# Reshaping a minibinder for sulfurtransferase TusE

The target is sulfurtransferase TusE from Nitrospirota: MICFEGRFIPLDENGHLVNAGDWSEDLAIHLAELDGLTLDHRHWLVIRFIRDYHGIYDSVPMPKILVKGLNKAAGEERYNIRFLYGLFPGHPMRRSCRYAGVPQPAGCT

The starting minibinder is: MSRAEKERRLAELKKIRAAFYAIFRVLQEALDEESSKENKDEEKFNKLLEMDDEAYRPNSKIDDEIEELEKELKQ

Every structure and binding outcome here is computed, and none comes from an experiment.

## Asp32Tyr

Asp32, on the binder's first helix, hydrogen-bonds to the target's Tyr85 and His91. What happens when tyrosine takes its place?

The replacement is predicted to impair binding, so the starting design stays. The model cannot place this mutant with confidence. A bulky ring probably fits poorly where a short carboxylate accepts hydrogen bonds.

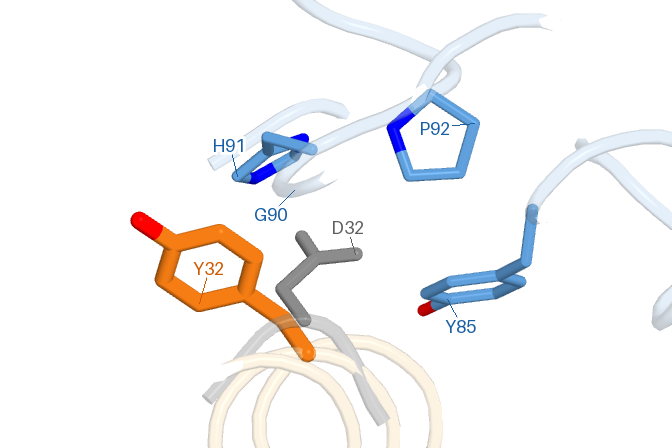
Asp32Tyr, with the old side chain gray, the new one orange, and target residues including Tyr85 and His91 blue. In every panel, a dashed line is a polar contact in that particular model; the discussion ignores those that don't recur across predictions.

## Arg25Lys and Gln28Val

On the same helix, Arg25 hydrogen-bonds to the backbone of target Gly107, and Gln28 rests against target Pro63. What do lysine at 25 and valine at 28 do?

Predicted binding is about the same, and neither is kept. Lys25 only grazes the target, while Val28 still meets Pro63. Binder Ser36 gains a hydrogen bond to target His91, which may offset the lost one.

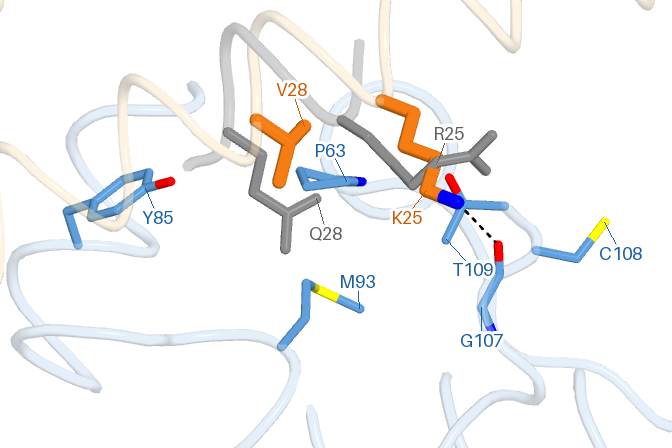
Arg25Lys and Gln28Val near target Pro63, Gly107 and Thr109.

## Leu49Phe

Leu49, on the binder's second helix, lies against target Ile81 and Arg82. How does an aromatic ring fare here?

It comes out ahead in the prediction and is carried forward. Phe49 keeps both neighbours and also reaches target Tyr85. Broader nonpolar contact seems to outweigh the loss of salt bridges from binder Glu42 and Asp53.

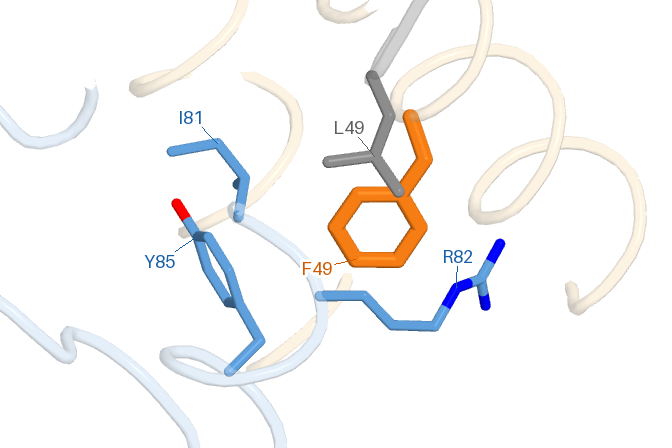
Leu49Phe beside target Ile81, Arg82 and Tyr85.

## Phe24Met and Asn46Gly

In the binder's first helix, Phe24 touches target Met62 and Lys64; in its second, Asn46 hydrogen-bonds to target Arg82. What if they become methionine and glycine?

The mutant underperforms the best design so far in silico. Met24 retains only Lys64, and Gly46 scarcely reaches Arg82. Glycine also tends to destabilize helices, but either replacement could be responsible.

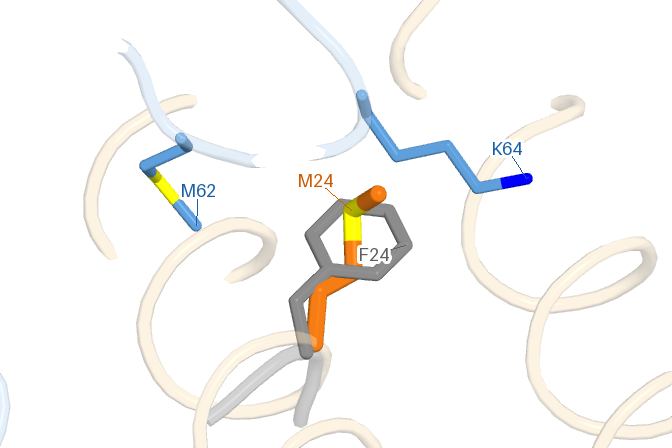
Phe24Met with target Met62 and Lys64.

## Tyr21Phe and Tyr56Gln

Binder Tyr21, in the first helix, leans on target Met62 and Lys64, while Tyr56, in the second, just brushes target Lys68 and Glu77. Does it matter if the first loses its hydroxyl and the second becomes glutamine?

The prediction hardly moves, and the pair is set aside. Phe21 still meets Met62, and Gln56 skims Lys64. Neither the hydroxyl at 21 nor the ring at 56 appears essential in this design.

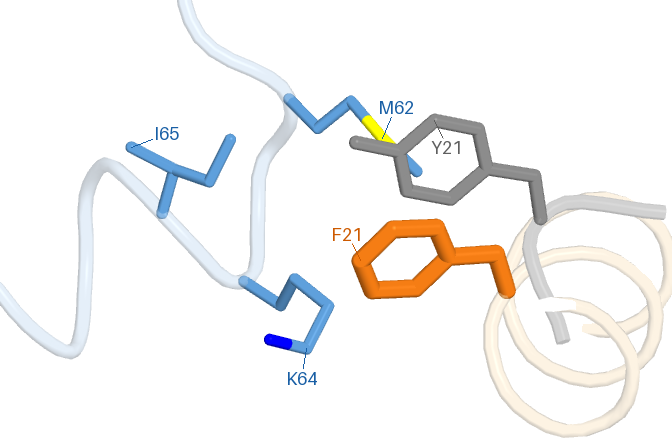
Tyr21Phe near target Met62, Lys64 and Ile65.

## Arg17Gln and Ser35Asp

On the binder's first helix, Arg17 has no lasting target contact, whereas Ser35 touches target Tyr85 and hydrogen-bonds to the backbone of target Gly90. What follows from glutamine at 17 and aspartate at 35?

Predicted binding is stronger, and both join the best design so far. Asp35 hydrogen-bonds to the target backbone at both Gly90 and His91, and binder Tyr56 and Arg57 pick up contacts. Carboxylates suit a loop's exposed backbone NH groups, and Gln17 still has no partner, so Asp35 is the likelier cause, though neither is tested alone.

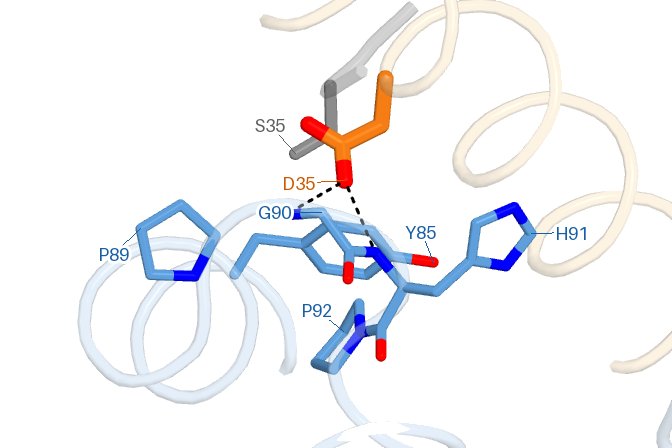
Ser35Asp beside target Tyr85, Gly90 and His91.

## Phe49Glu

Binder Phe49 sits among target Ile81, Arg82 and Tyr85. With a positive charge and two largely nonpolar neighbours there, how does glutamate do?

The mutant is far less likely to bind, by the model, and no reliable complex emerges. A possible salt bridge to Arg82 apparently cannot make up for losing the ring and placing a charge against nonpolar surface.

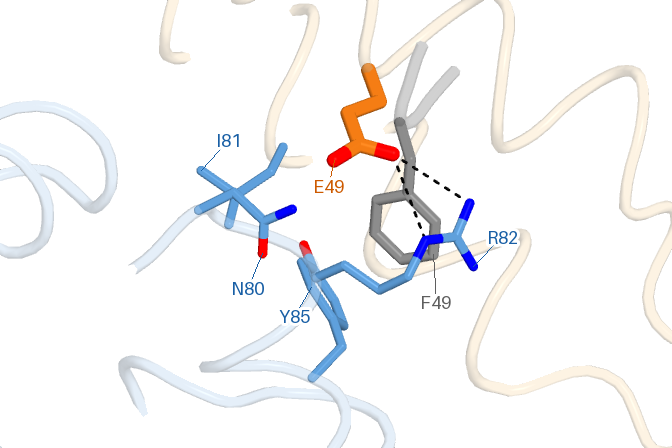
Phe49Glu with target Ile81, Arg82 and Tyr85.

## Phe24Gln

The ring of binder Phe24 now lies against target Lys64. What does a flexible, polar glutamine change?

It comes out behind in the prediction. Gln24 still touches Lys64, but binder Tyr21 loses target Ile65, and binder Asp63 loses its salt bridge to target Lys68. An amide may cover the lysine's hydrocarbon stem less well than a ring does.

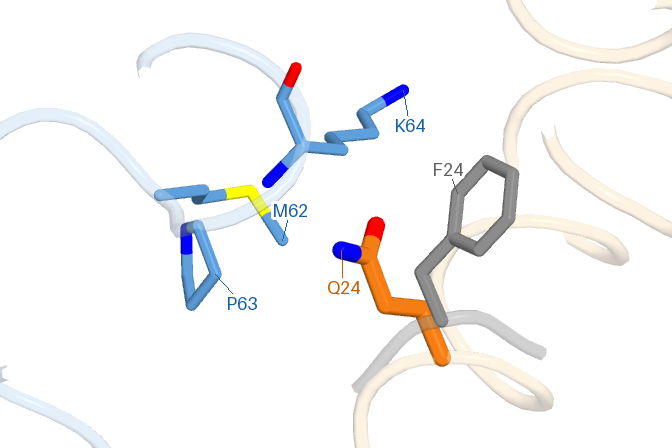
Phe24Gln near target Met62, Pro63 and Lys64.

## Phe24Val

And if binder Phe24 yields its place against target Lys64 to valine, which is small and nonpolar?

Predicted binding is much weaker. The docking is too uncertain to read contacts from, but hydrophobicity alone seems insufficient. Valine has less reach, and its branching near the backbone suits a helix poorly.

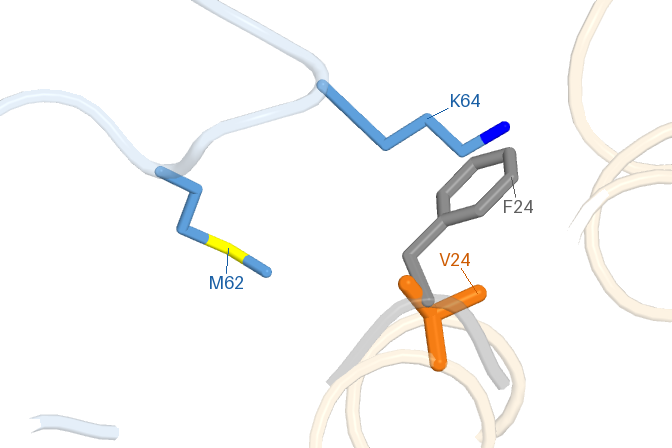
Phe24Val with target Met62 and Lys64.

## Leu31Lys

Leu31, on the binder's first helix, nestles against target Ile81 and Tyr85. What comes of lysine, a longer chain with a charged tip?

This replacement is predicted to impair binding severely. Lys31 keeps Tyr85 but leaves Ile81, as does binder Asp52, and binder Asp35 loses its bond to target His91. The charge is probably unwelcome on this nonpolar patch.

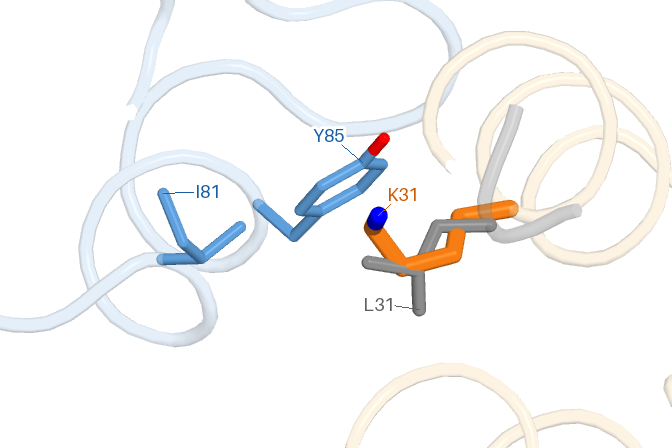
Leu31Lys beside target Ile81 and Tyr85.

## Phe24Ile and Ser60Asn

Binder Phe24 contacts target Lys64, and Ser60, on the binder's second helix, only grazes target Lys68. How do isoleucine at 24 and asparagine at 60 compare?

They fall far behind in the prediction. Ile24 still meets Lys64 and Asn60 hydrogen-bonds to it, yet the binder loses contacts with target Ile65 and Glu77. Isoleucine branches as valine does and may share its drawback, although Asn60 could also contribute.

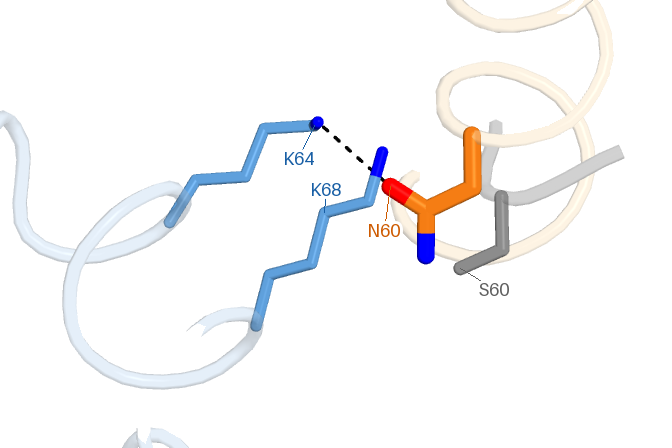
Ser60Asn with target Lys64 and Lys68.

## Asp52Gln

Asp52, on the binder's second helix, touches target Ile81. What is the effect of a longer, neutral glutamine?

The mutant underperforms badly in silico, with no dependable bound arrangement. The Ile81 contact alone does not explain so large a loss. Perhaps the negative charge matters on a target face rich in lysine and arginine.

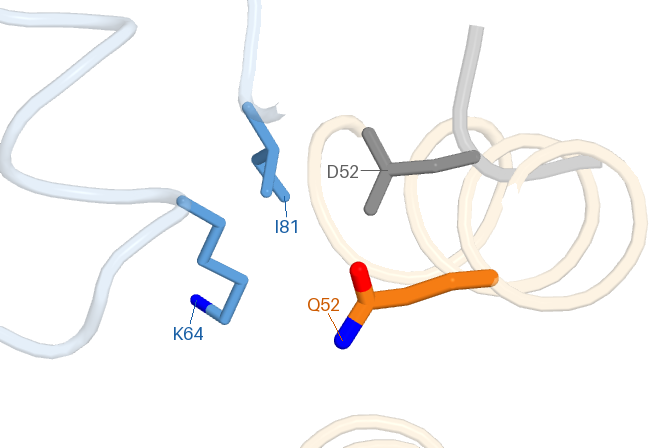
Asp52Gln near target Lys64 and Ile81.

## Gln28Met

Binder Gln28 rests on target Pro63. What happens with methionine, similar in length but nonpolar?

Predicted binding is weaker. Met28 keeps Pro63 and adds target Ile81 and Tyr85, while binder Tyr21 loses target Ile65 and binder Arg57 its salt bridge to target Glu77. The extra local contact may come at the expense of fit elsewhere.

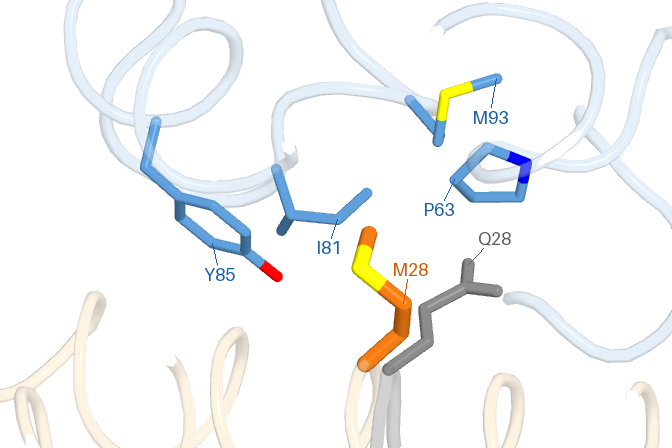
Gln28Met among target Pro63, Ile81, Tyr85 and Met93.

## Asp32Thr and Asn46Gln

Binder Asp32 hydrogen-bonds to target Tyr85 and touches target His91, while binder Asn46 bonds to target Arg82. What if they become threonine and glutamine, both still polar?

By the model, binding becomes much less likely, and the binder's placement is uncertain. Hydrogen bonds depend on reach and angle, which either replacement could upset; threonine also removes a charge.

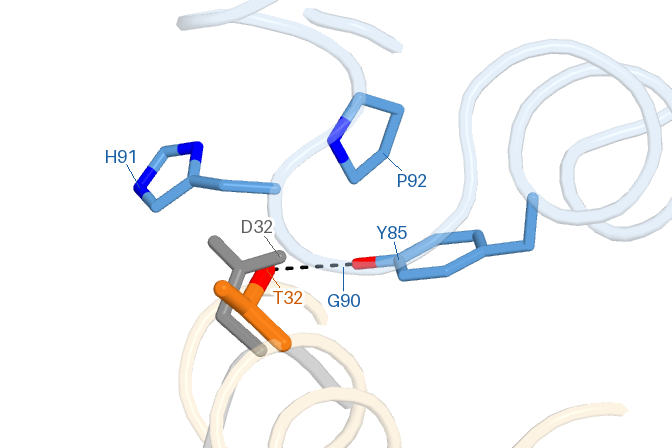
Asp32Thr beside target Tyr85, Gly90 and His91.

## Tyr21Asn

In the best design so far, binder Tyr21 lies against target Met62 and Ile65. How does a small amide compare with that large ring?

It is predicted to improve binding greatly, and it is kept. Asn21 holds on to Met62 and hydrogen-bonds to target Lys64. Binder Ser60 gains a bond to target Lys68, although salt bridges from binder Arg57 and Asp63 to target Glu77 and Lys68 go. A compact acceptor probably suits Lys64 better than either aromatic ring tried here.

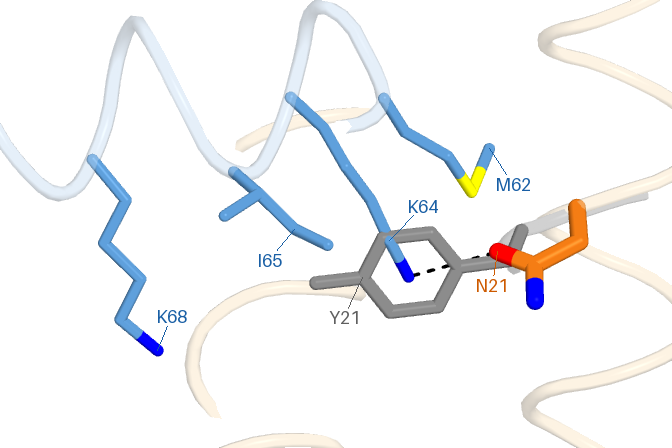
Tyr21Asn with target Met62, Lys64, Ile65 and Lys68.

## Asn46Asp and Asn59Glu

On the binder's second helix, Asn46 and Asn59 hydrogen-bond to target Arg82 and Lys64, respectively. What happens when both become acidic?

The pair comes out far behind in the prediction. Both new side chains form salt bridges with those same partners, so the contacts do not explain the result. Stripping water from the charges, or crowding an already acidic helix, may cost more than the bridges return.

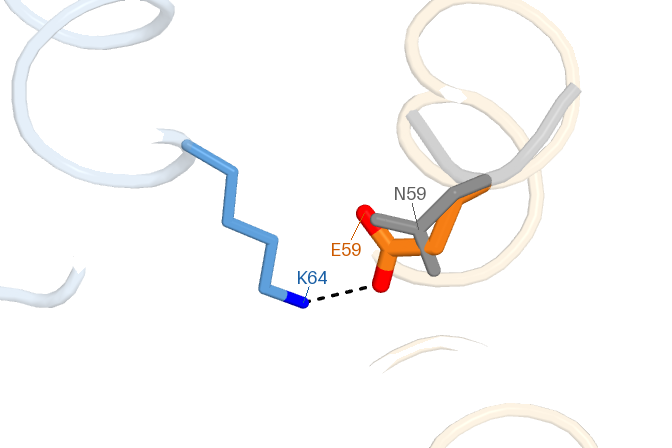
Asn59Glu beside target Lys64.

## Leu31Ala

Binder Leu31 spans target Ile81 and Tyr85. What does trimming it to helix-friendly alanine do?

The mutant is less likely to bind, by the model, and leucine stays. Ala31 touches Tyr85 but no longer Ile81. Lysine loses the same contact, which suggests that this position needs enough nonpolar bulk to reach both.

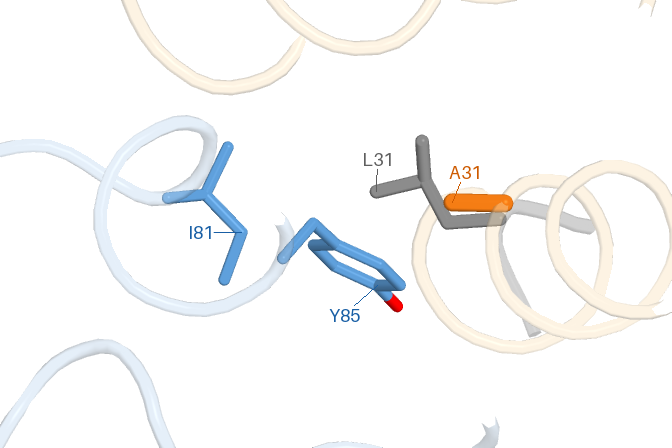
Leu31Ala with target Ile81 and Tyr85.

## What TusE wants from a binder

The best design overall carries Arg17Gln, Tyr21Asn, Ser35Asp and Leu49Phe, and its predicted binding is far stronger than that of the starting design.

Its sequence is: MSRAEKERRLAELKKIQAAFNAIFRVLQEALDEEDSKENKDEEKFNKLFEMDDEAYRPNSKIDDEIEELEKELKQ

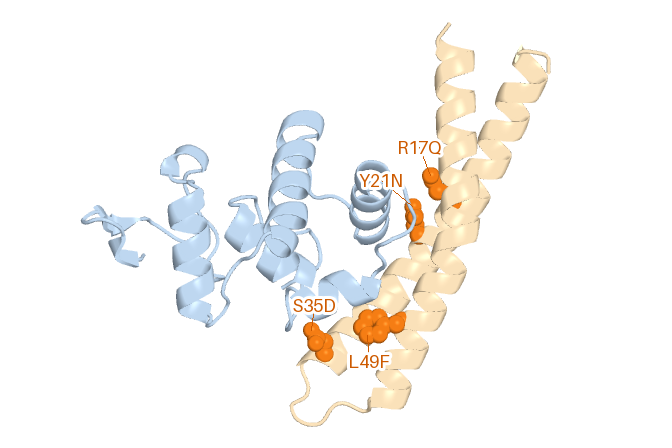
The final complex, with the target pale blue, the binder pale orange, and side chains that differ from the start as orange spheres.

The predictions favor substantial nonpolar side chains over the target's Ile81 and Tyr85, supplied by binder Leu31 and Phe49. Beside this patch they favor short carboxylates: binder Asp32 bonds to target Tyr85, binder Asp35 to the target backbone at Gly90 and His91, and binder Asp52 sits by target Ile81, where it matters for less obvious reasons.

Along the target's Met62, Pro63 and Lys64, the preferred binder residues are a small hydrogen-bonding asparagine at 21, a phenylalanine ring at 24, and glutamine over methionine at 28. The binder's second helix meets the target's Arg82 and Lys64 with neutral Asn46 and Asn59, while its Asp63 and Asp64 form salt bridges to target Lys64 and Lys68.

The predictions disfavor putting a charge at binder positions 31 or 49, shrinking Leu31, removing the ring at 24, giving up the aspartates at 32 or 52, and making 46 and 59 acidic together. An added contact or salt bridge does not by itself mean stronger predicted binding, so each is best judged alongside what the rest of the interface gives up.